# Side-chain substitutions in a minibinder against YhjD

The target was YhjD from Bacillales, with this sequence: MPVLSEEMLDALEKLIYLPMVMTVLAKDRELFSKAGFKLPRPYLELLDQADRAVQQELKNVHQVIRSQGLKVVRGEGDELFTEYIFFHQGYEEHRRYLNVRLRNQVEEYLQLYLGKRGDANDKN

The starting minibinder had this sequence: GVLQRIREAREGLAALQEAADRGAPLEEIIKLFEDARRRGNDALNAVREAGSPKAREWTRIVLRLQSQADDAVREYLRRQ

Here is the predicted structure of the unmutated complex.
């Protein structure tokens, strides 16, 4: 039975997390737009920049997903666990995640995209 | 082989149970839980590849190990 490669697993997990990050960004953008900040545009532009970066990465992920015949479907869950079903090469693999880990991972991605290219120390 | 993968799954479960019993930080529990589940999935894959008449018994053993990992985390979180 073939095992999911690191590249396949990375793409499948990003397909779980990046849509969640986009949802958080959209909700937070709405809150920032209504919060009554005196000069809201820089905050909204930061969120929009992060959203564009996430959308670009998701586009790259979809290319990997299509080229390798991958799919992820959310399975059963409860207040502590969520199961995902990974499809690859005609096989199914079930992975169970702690909900707190899913939330922590989304927060890590959000931190990454909100902080991206905001620093003169970037050597790239 | 299958028996090696089952042994590795037992080791992952044991590490999780030991960390949970001593009240390890949540981040360690998350890491050990995900490792224990991954080892169980590897064992199930090995059972499918083996095509053995023992497949049902080995599957039952691995599913029990995975259920015990879930129970360990449920108990740990209940105590928090």
């Amino acid at each position: 039975m073939p095992v999911l490669s690191e590249e396949m697993l990375d793409a499948l997990e990003k397909l779980i997390y990046l849509p969640m990050v986009m949802t958080v960004l959209a909700k937070d953008r709405e809150l920032f737009s209504k919060a009554g900040f005196k000069l809201p545009r820089p905050y909204l532009e930061l969120l929009d920049q992060a959203d564009r970066a996430v959308q670009q990465e998701l586009k790259n992920v979809h290319q990997v997903i299509r080229s390798q015949g991958l799919k992820v479907v959310r399975g059963e869950g409860d207040e502590l666990f969520t199961e995902y079903i990974f499809f690859h090469q005609g096989y199914e693999e079930h992975r169970r995640y702690l909900n707190v880990r899913l939330r922590n991972q989304v927060e890590e991605y959000l931190q990454l995209y909100l902080g991206k290219r905001g620093d003169a120390n970037d050597k790239n | 082989g299958v028996l090696q993968r089952i042994r590795e799954a037992r080791e992952g479960l044991a590490a999780l149970q030991e960390a949970a019993d001593r009240g390890a930080p949540l981040e360690e529990i998350i890491k050990l839980f995900e490792d224990a589940r991954r080892r169980g999935n590897d064992a199930l894959n090995a059972v499918r590849e083996a095509g053995s008449p023992k497949a049902r018994e080995w599957t039952r053993i691995v599913l029990r190990l995975q259920s015990q990992a879930d129970d360990a985390v449920r108990e740990y979180l209940r105590r928090q």

All structures and binding outcomes described here were computational predictions, not measurements.

## Binder helices 2 and 3

Trial 1 made the substitution D70M in helix 3 of the binder. D70 had no assignable partners, because the starting design could not be placed reliably on the target. The substitution was predicted to be deleterious, so the start remained the working design. The variant also lacked a reliable placement, leaving no contacts to explain the result.

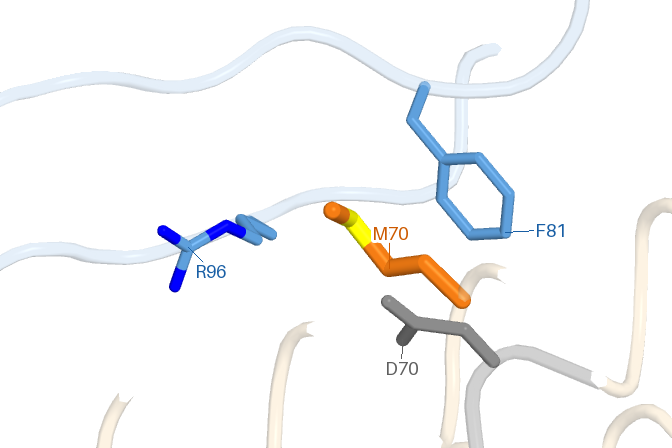
Binder substitution D70M is shown with target F81 and R96, with the old side chain gray, the new one orange and target residues blue. Throughout, dashed lines are the polar contacts of just the one model drawn; some don't hold up in repeat predictions, and the text doesn't count them.

Trial 2 combined I30V and E49Q in helix 2 with D70E in helix 3, all at positions without defined contacts. Predicted affinity fell, and the set was dropped. The binding mode stayed uncertain, and the effects of a smaller hydrophobic group, a lost charge and a longer acid could not be separated.

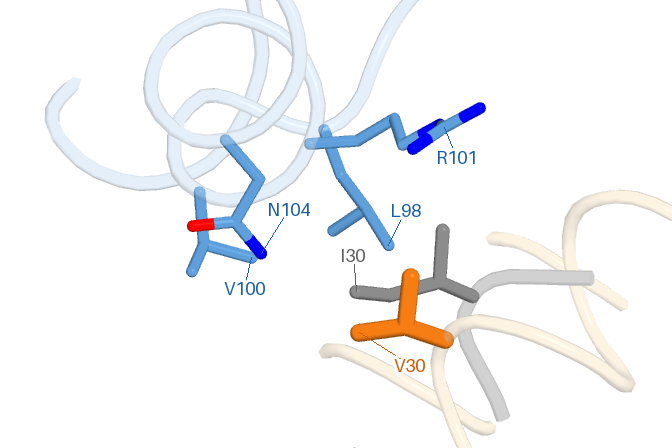
Binder substitution I30V is shown with target L98, V100, R101 and N104.

In trial 3, F33W enlarged a helix 2 aromatic residue whose partners were unknown. The change was predicted to be neutral and was not kept. The larger ring did not settle the binder into a defined position.

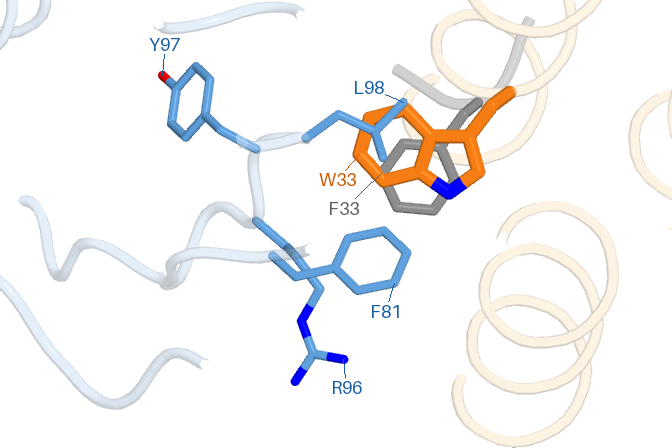
Binder substitution F33W is shown with target F81, R96, Y97 and L98.

Trial 4 tested R74M, removing a positive charge from helix 3 at another site without established contacts. This was computed to be unfavorable, and arginine stayed. No dependable interface emerged to suggest why.

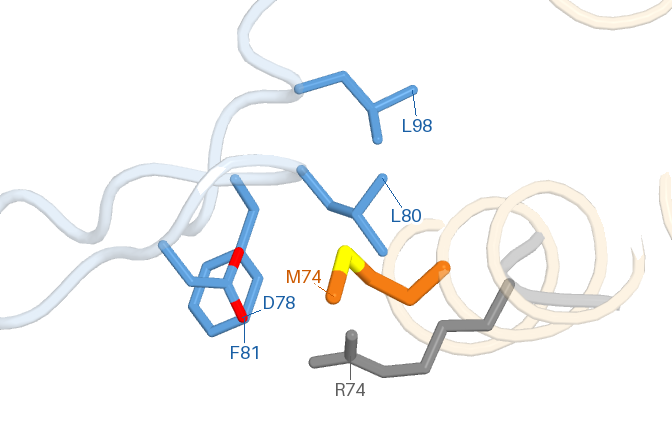
Binder substitution R74M is shown with target D78, L80, F81 and L98.

Trial 5 introduced E34W, exchanging a helix 2 acid with no known partner for a bulky aromatic group. It was predicted to diminish binding and was discarded. The tryptophan could not be assigned contacts either.

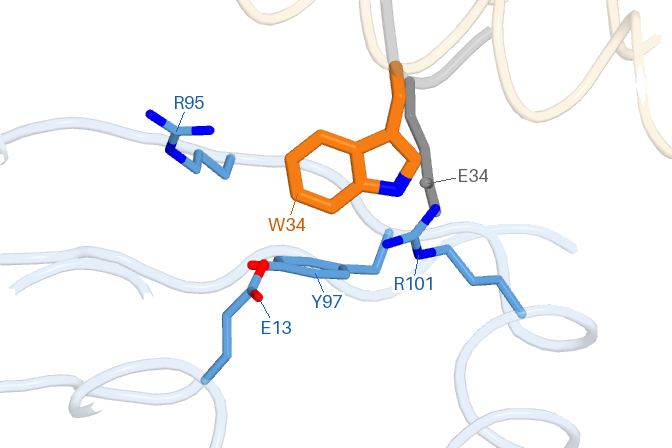
Binder substitution E34W is shown with target E13, R95, Y97 and R101.

Trial 6 replaced the same glutamate through E34Y. This too was predicted to be deleterious, and the complex remained poorly defined. The two results hinted that the acid, which was retained, suited this position better than a large ring.

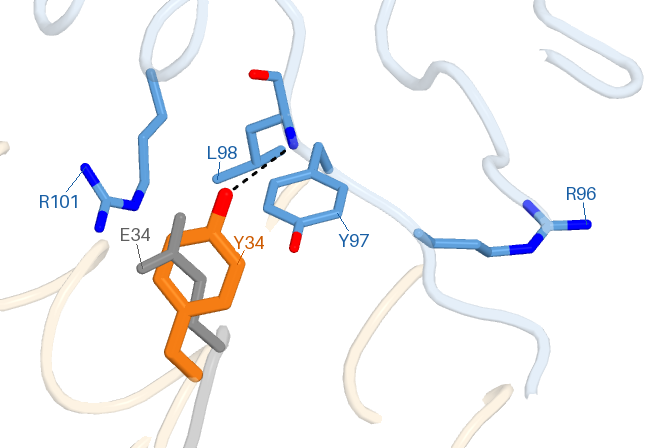
Binder substitution E34Y is shown with target R96, Y97, L98 and R101.

Further along helix 2, trial 7 applied R48Y to an arginine whose contacts were undetermined. Predicted affinity fell, leaving the working design unchanged. The variant's orientation was too uncertain to support an explanation.

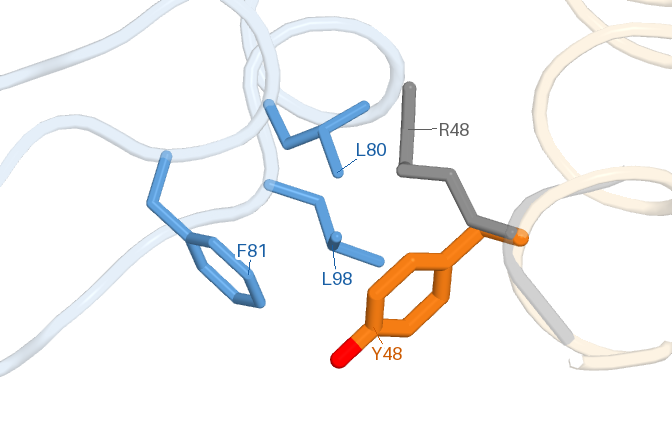
Binder substitution R48Y is shown with target L80, F81 and L98, with the old binder superimposed on the new pose.

Trial 8 paired E27S with I30M near the beginning of helix 2, where neither original residue had a defined partner. The pair was predicted to destabilize the complex and was set aside. Without a credible arrangement of the chains, neither the lost acid nor the more flexible hydrophobic side chain could be singled out.

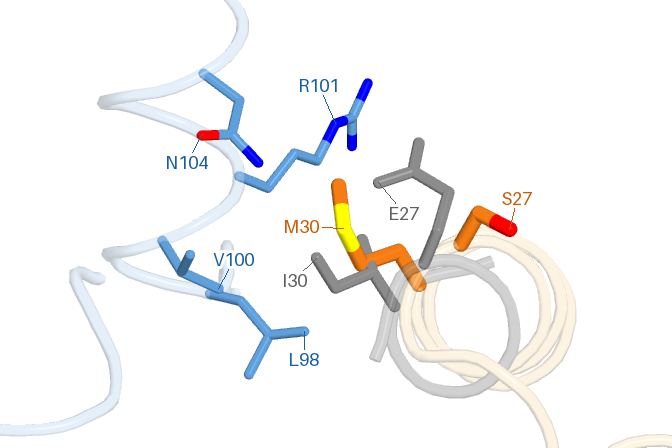
Binder substitutions I30M and E27S are shown with target L98, V100, R101 and N104.

Trial 9 returned to the unplaced binder arginine at position 74 with R74F. The substitution was computed to be unfavorable and was not adopted. Docking was again uncertain, although the losses with both methionine and phenylalanine suggested that charge or polarity mattered here.

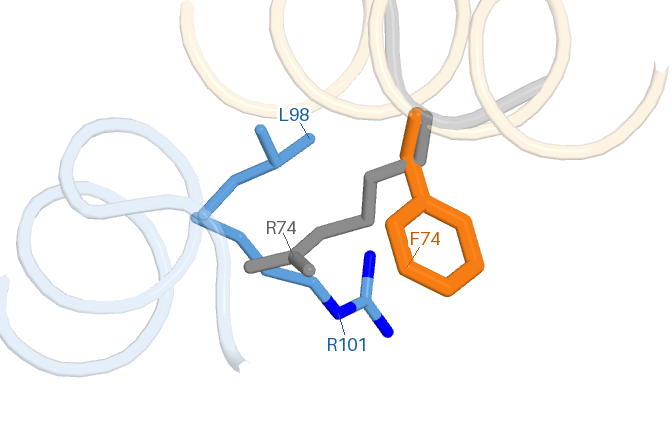
Binder substitution R74F is shown with target L98 and R101, with the old binder superimposed on the new pose.

## The middle of helix 2

In trial 10, R38N replaced a long, positive side chain of undetermined contacts with a short, neutral amide. It was predicted to be beneficial and entered the working design. The binder now adopted a defined position, with N38 just grazing R95 on a target strand. Such a light contact suggested that the gain came mainly from removing an arginine that would have repelled or crowded target R95.

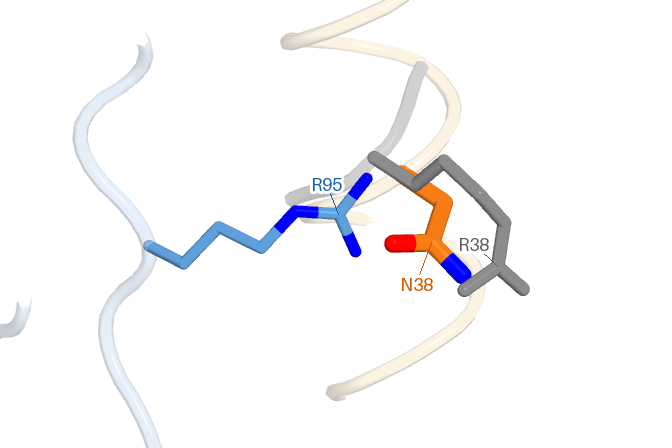
Binder substitution R38N is shown with target R95.

Trial 11 combined F33Y and N41Y. Binder F33 had rested against target F81 and L98, and binder N41 against target E93. Predicted affinity rose sharply, and both substitutions were carried forward. Y33 kept the same hydrophobic partners, while Y41 lay against target R95 and hydrogen-bonded to the backbone of target R96. The added surface and hydrogen bond plausibly secured helix 2 to the strand, but neither tyrosine was tested alone.

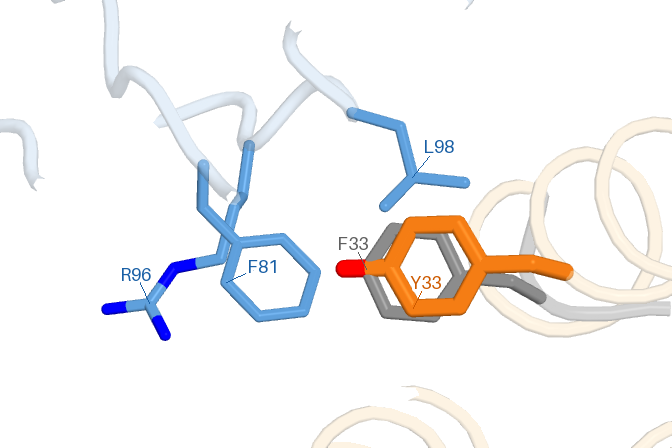
Binder substitution F33Y is shown with target F81, R96 and L98.

## Helix 3 and the surface around target L80 and F81

Trial 12 made L77Q near the end of helix 3, where the leucine had touched L80 in a target loop. The substitution was predicted to boost binding and joined the working design. Q77 met the same target leucine, so the contacts did not explain the gain. Glutamine may have suited a partly exposed site, its methylene groups packing while its amide faced water.

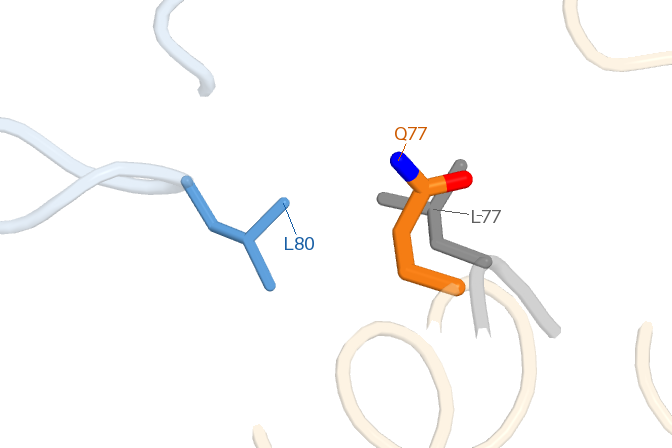
Binder substitution L77Q is shown with target L80.

Trial 13 brought together K31N and D70M. Binder K31, in helix 2, had no persistent target contact, whereas D70 lay against target F81 and formed a salt bridge with target R96. The pair was predicted to destabilize the complex and was dropped.

N31 likewise made no lasting contact, and M70 touched target F81 and R96 without the salt bridge. Binder Y33 gained a hydrogen bond to the target R96 backbone. Binder R37 and R74 were no longer near the like charge of R96, but R37 now approached target R95 and packed against target Y97 instead of R96. Losing the salt bridge may have outweighed any gains, although an indirect cost of K31N was also possible, since asparagine supports helices poorly.

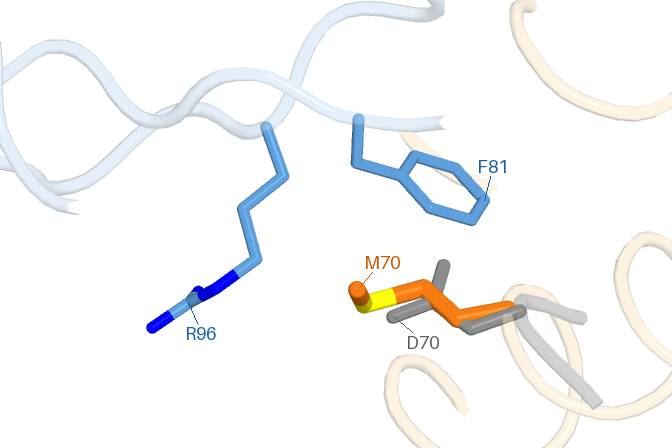
Binder substitution D70M is shown with target F81 and R96.

## The target strand from Y91 to L98 and its flanks

Trial 14 introduced I30F, E34D and Y41F. Binder I30 had nestled against target L98, V100 and R101, and E34 against target R101, while Y41 touched target R95 and hydrogen-bonded to the R96 backbone. The combination was predicted to be strongly deleterious and was rejected. The binder no longer had a reliable placement. Crowding at position 30, shorter reach at 34 and loss of the hydroxyl at 41 were all possible causes.

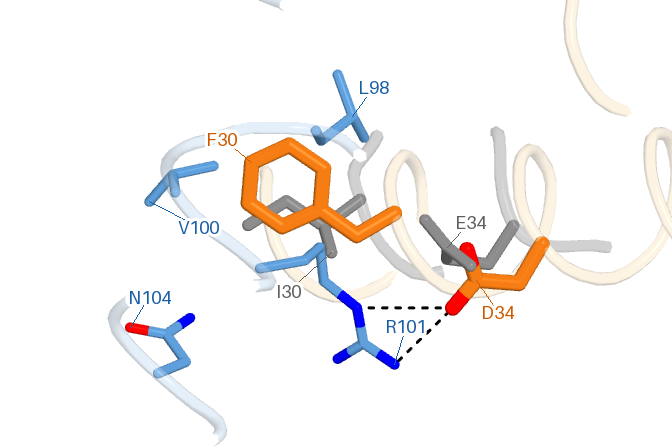
Binder substitutions I30F and E34D are shown with target L98, V100, R101 and N104.

Trial 15 combined Y41I, D70M and Q77F. Beforehand, Y41 had engaged target R95 and the R96 backbone, D70 had touched target F81 and paired with the charge of R96, and Q77 had met target L80. Together the substitutions were predicted to stabilize the complex, and all three passed into the working design.

I41 packed against target E93 and R95, M70 against target F81 and R96, and F77 against target L80. Hydrogen bonds appeared from binder Y33 to the target R96 backbone and from binder N38 to target R95. Binder R37 moved from target R96 toward the equally positive R95, and binder R48 lost contact with target M1. Hydrophobic packing and the new hydrogen bonds may have repaid the lost polar interactions. Because D70M had been computed to be unfavorable alone and alongside K31N, it either depended on its context or was carried by its companions.

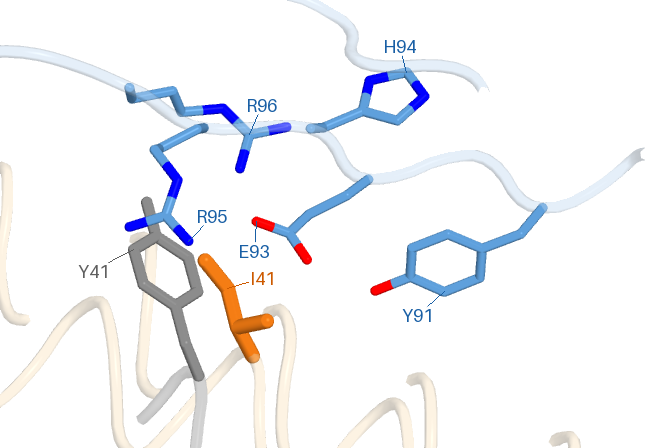
Binder substitution Y41I is shown with target Y91, E93, H94, R95 and R96.

Trial 16 tested Y33V, N45F and F77Y. Binder Y33 had contacted target F81, L98 and the R96 backbone, N45 in helix 2 had both packed against and hydrogen-bonded to target Y91, and F77 had leaned on target L80. Predicted affinity fell steeply, and none of the three was kept. No trustworthy interface remained to inspect. Valine probably could not span the space filled by tyrosine, and phenylalanine could not reproduce the asparagine's hydrogen bond, but the share of each substitution was unresolved.

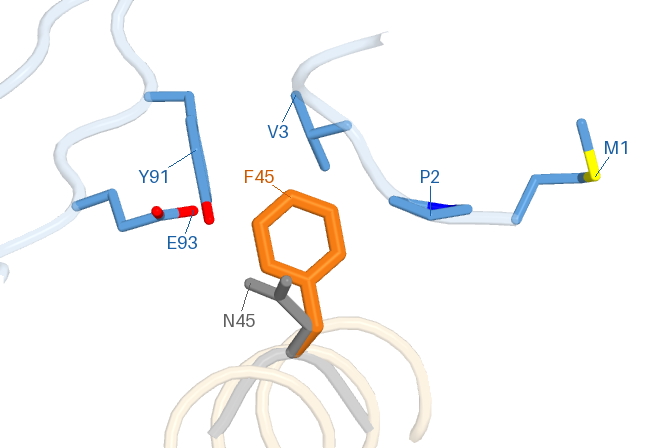
Binder substitution N45F is shown with target M1, P2, V3, Y91 and E93, with the variant superimposed on the earlier design's pose.

Trial 17 paired Y33F, which removed the hydroxyl from the ring lying against target F81 and L98, with R37Q, which removed a positive charge close to target R95. The pair was predicted to be neutral, so the working design kept Y33 and R37. F33 touched target F81 and R96 but lacked the backbone hydrogen bond, and binder I30 lost contact with target V100. Q37 packed along target R95 and R96 and formed its own bond to the R96 backbone, which may have compensated for those losses.

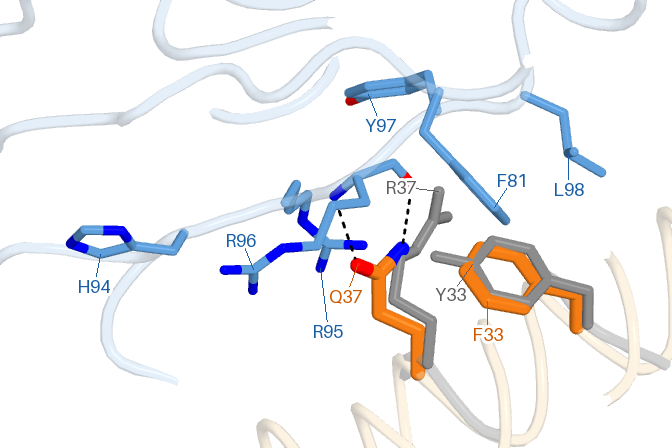
Binder substitutions Y33F and R37Q are shown with target F81, H94, R95, R96, Y97 and L98.

Trial 18 combined Y33W and R48Y. Binder Y33 had spanned target F81 and L98 while bonding to the R96 backbone, and R48 had rested on target Y91. This variant was computed to be unfavorable and was discarded. W33 touched target F81, R96 and L98 without the hydrogen bond, and Y48 reached target V3 as well as Y91. Meanwhile, binder I30 no longer packed against target L98, nor binder N45 against target Y91. The bulky rings may have made their contacts at their neighbors' expense.

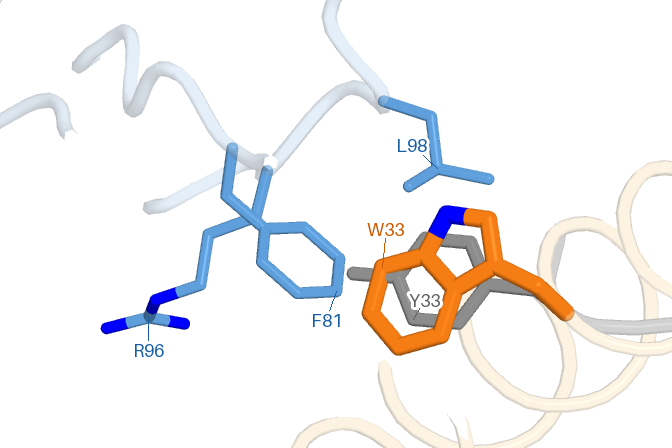
Binder substitution Y33W is shown with target F81, R96 and L98.

In trial 19, F77D placed a short acid where phenylalanine had packed against target L80. It was predicted to diminish binding greatly, and F77 was retained. The variant had no dependable position on the target. Since leucine, glutamine and phenylalanine had all been accommodated here, polarity alone was an unlikely cause. Aspartate was perhaps too short to pack well, and its charge may have been costly beside target L80 and the acidic D78.

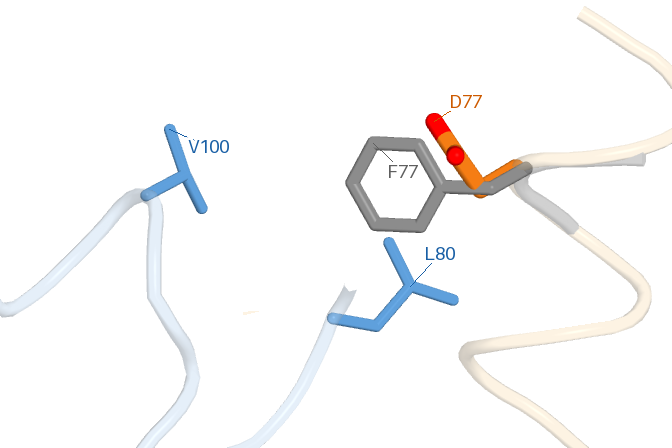
Binder substitution F77D is shown with target L80 and V100, with the variant superimposed on the earlier design's pose.

## The interface as a whole

The best design overall came from trial 15 and differed from the start by F33Y, R38N, N41I, D70M and L77F. It was predicted to bind far better than the start, through a confidently modelled interface.

Its sequence was: GVLQRIREAREGLAALQEAADRGAPLEEIIKLYEDARNRGIDALNAVREAGSPKAREWTRIVLRLQSQAMDAVREYFRRQ

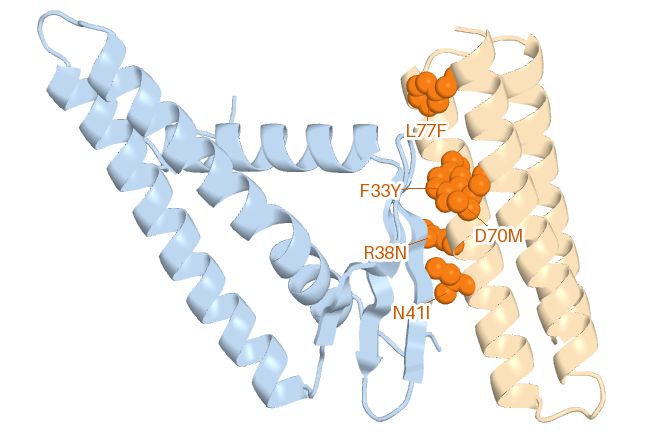
The whole final complex is shown with the target pale blue, the binder pale orange and the side chains that differ from the start as orange spheres.

The predictions favored a binder that laid helix 2 along the target strand from Y91 to L98. At one end, hydrophobic I30 met target L98, V100 and R101, and acidic E34 formed a salt bridge with target R101. In the middle, position 33 suited a tyrosine or phenylalanine ring against target F81, accompanied by a hydrogen bond to the target R96 backbone from either Y33 or Q37. A small, neutral N38 suited target R95, and position 41 accommodated isoleucine or tyrosine against the same arginine. At the far end, the amide of N45 and the long side chain of R48 engaged target Y91.

On helix 3, the favored design placed hydrophobic M70 and V73 against target F81, although methionine was never shown to help by itself. Positive R74 paired with target D78 while packing against target L80 and F81, and position 77 suited an uncharged side chain, such as glutamine or phenylalanine, that could reach target L80.

The predictions argued most clearly against aspartate at binder position 77 and arginine at 38. Large rings at 34 or 48 and hydrophobic replacements for R74 were also disfavored, though mostly in poorly defined complexes. The combinations I30F, E34D and Y41F, and Y33V, N45F and F77Y, were strongly disfavored as sets, as was Y33W with R48Y to a lesser degree. Overall, the predictions favored keeping these fitted contacts and charge pairs over simply adding aromatic bulk.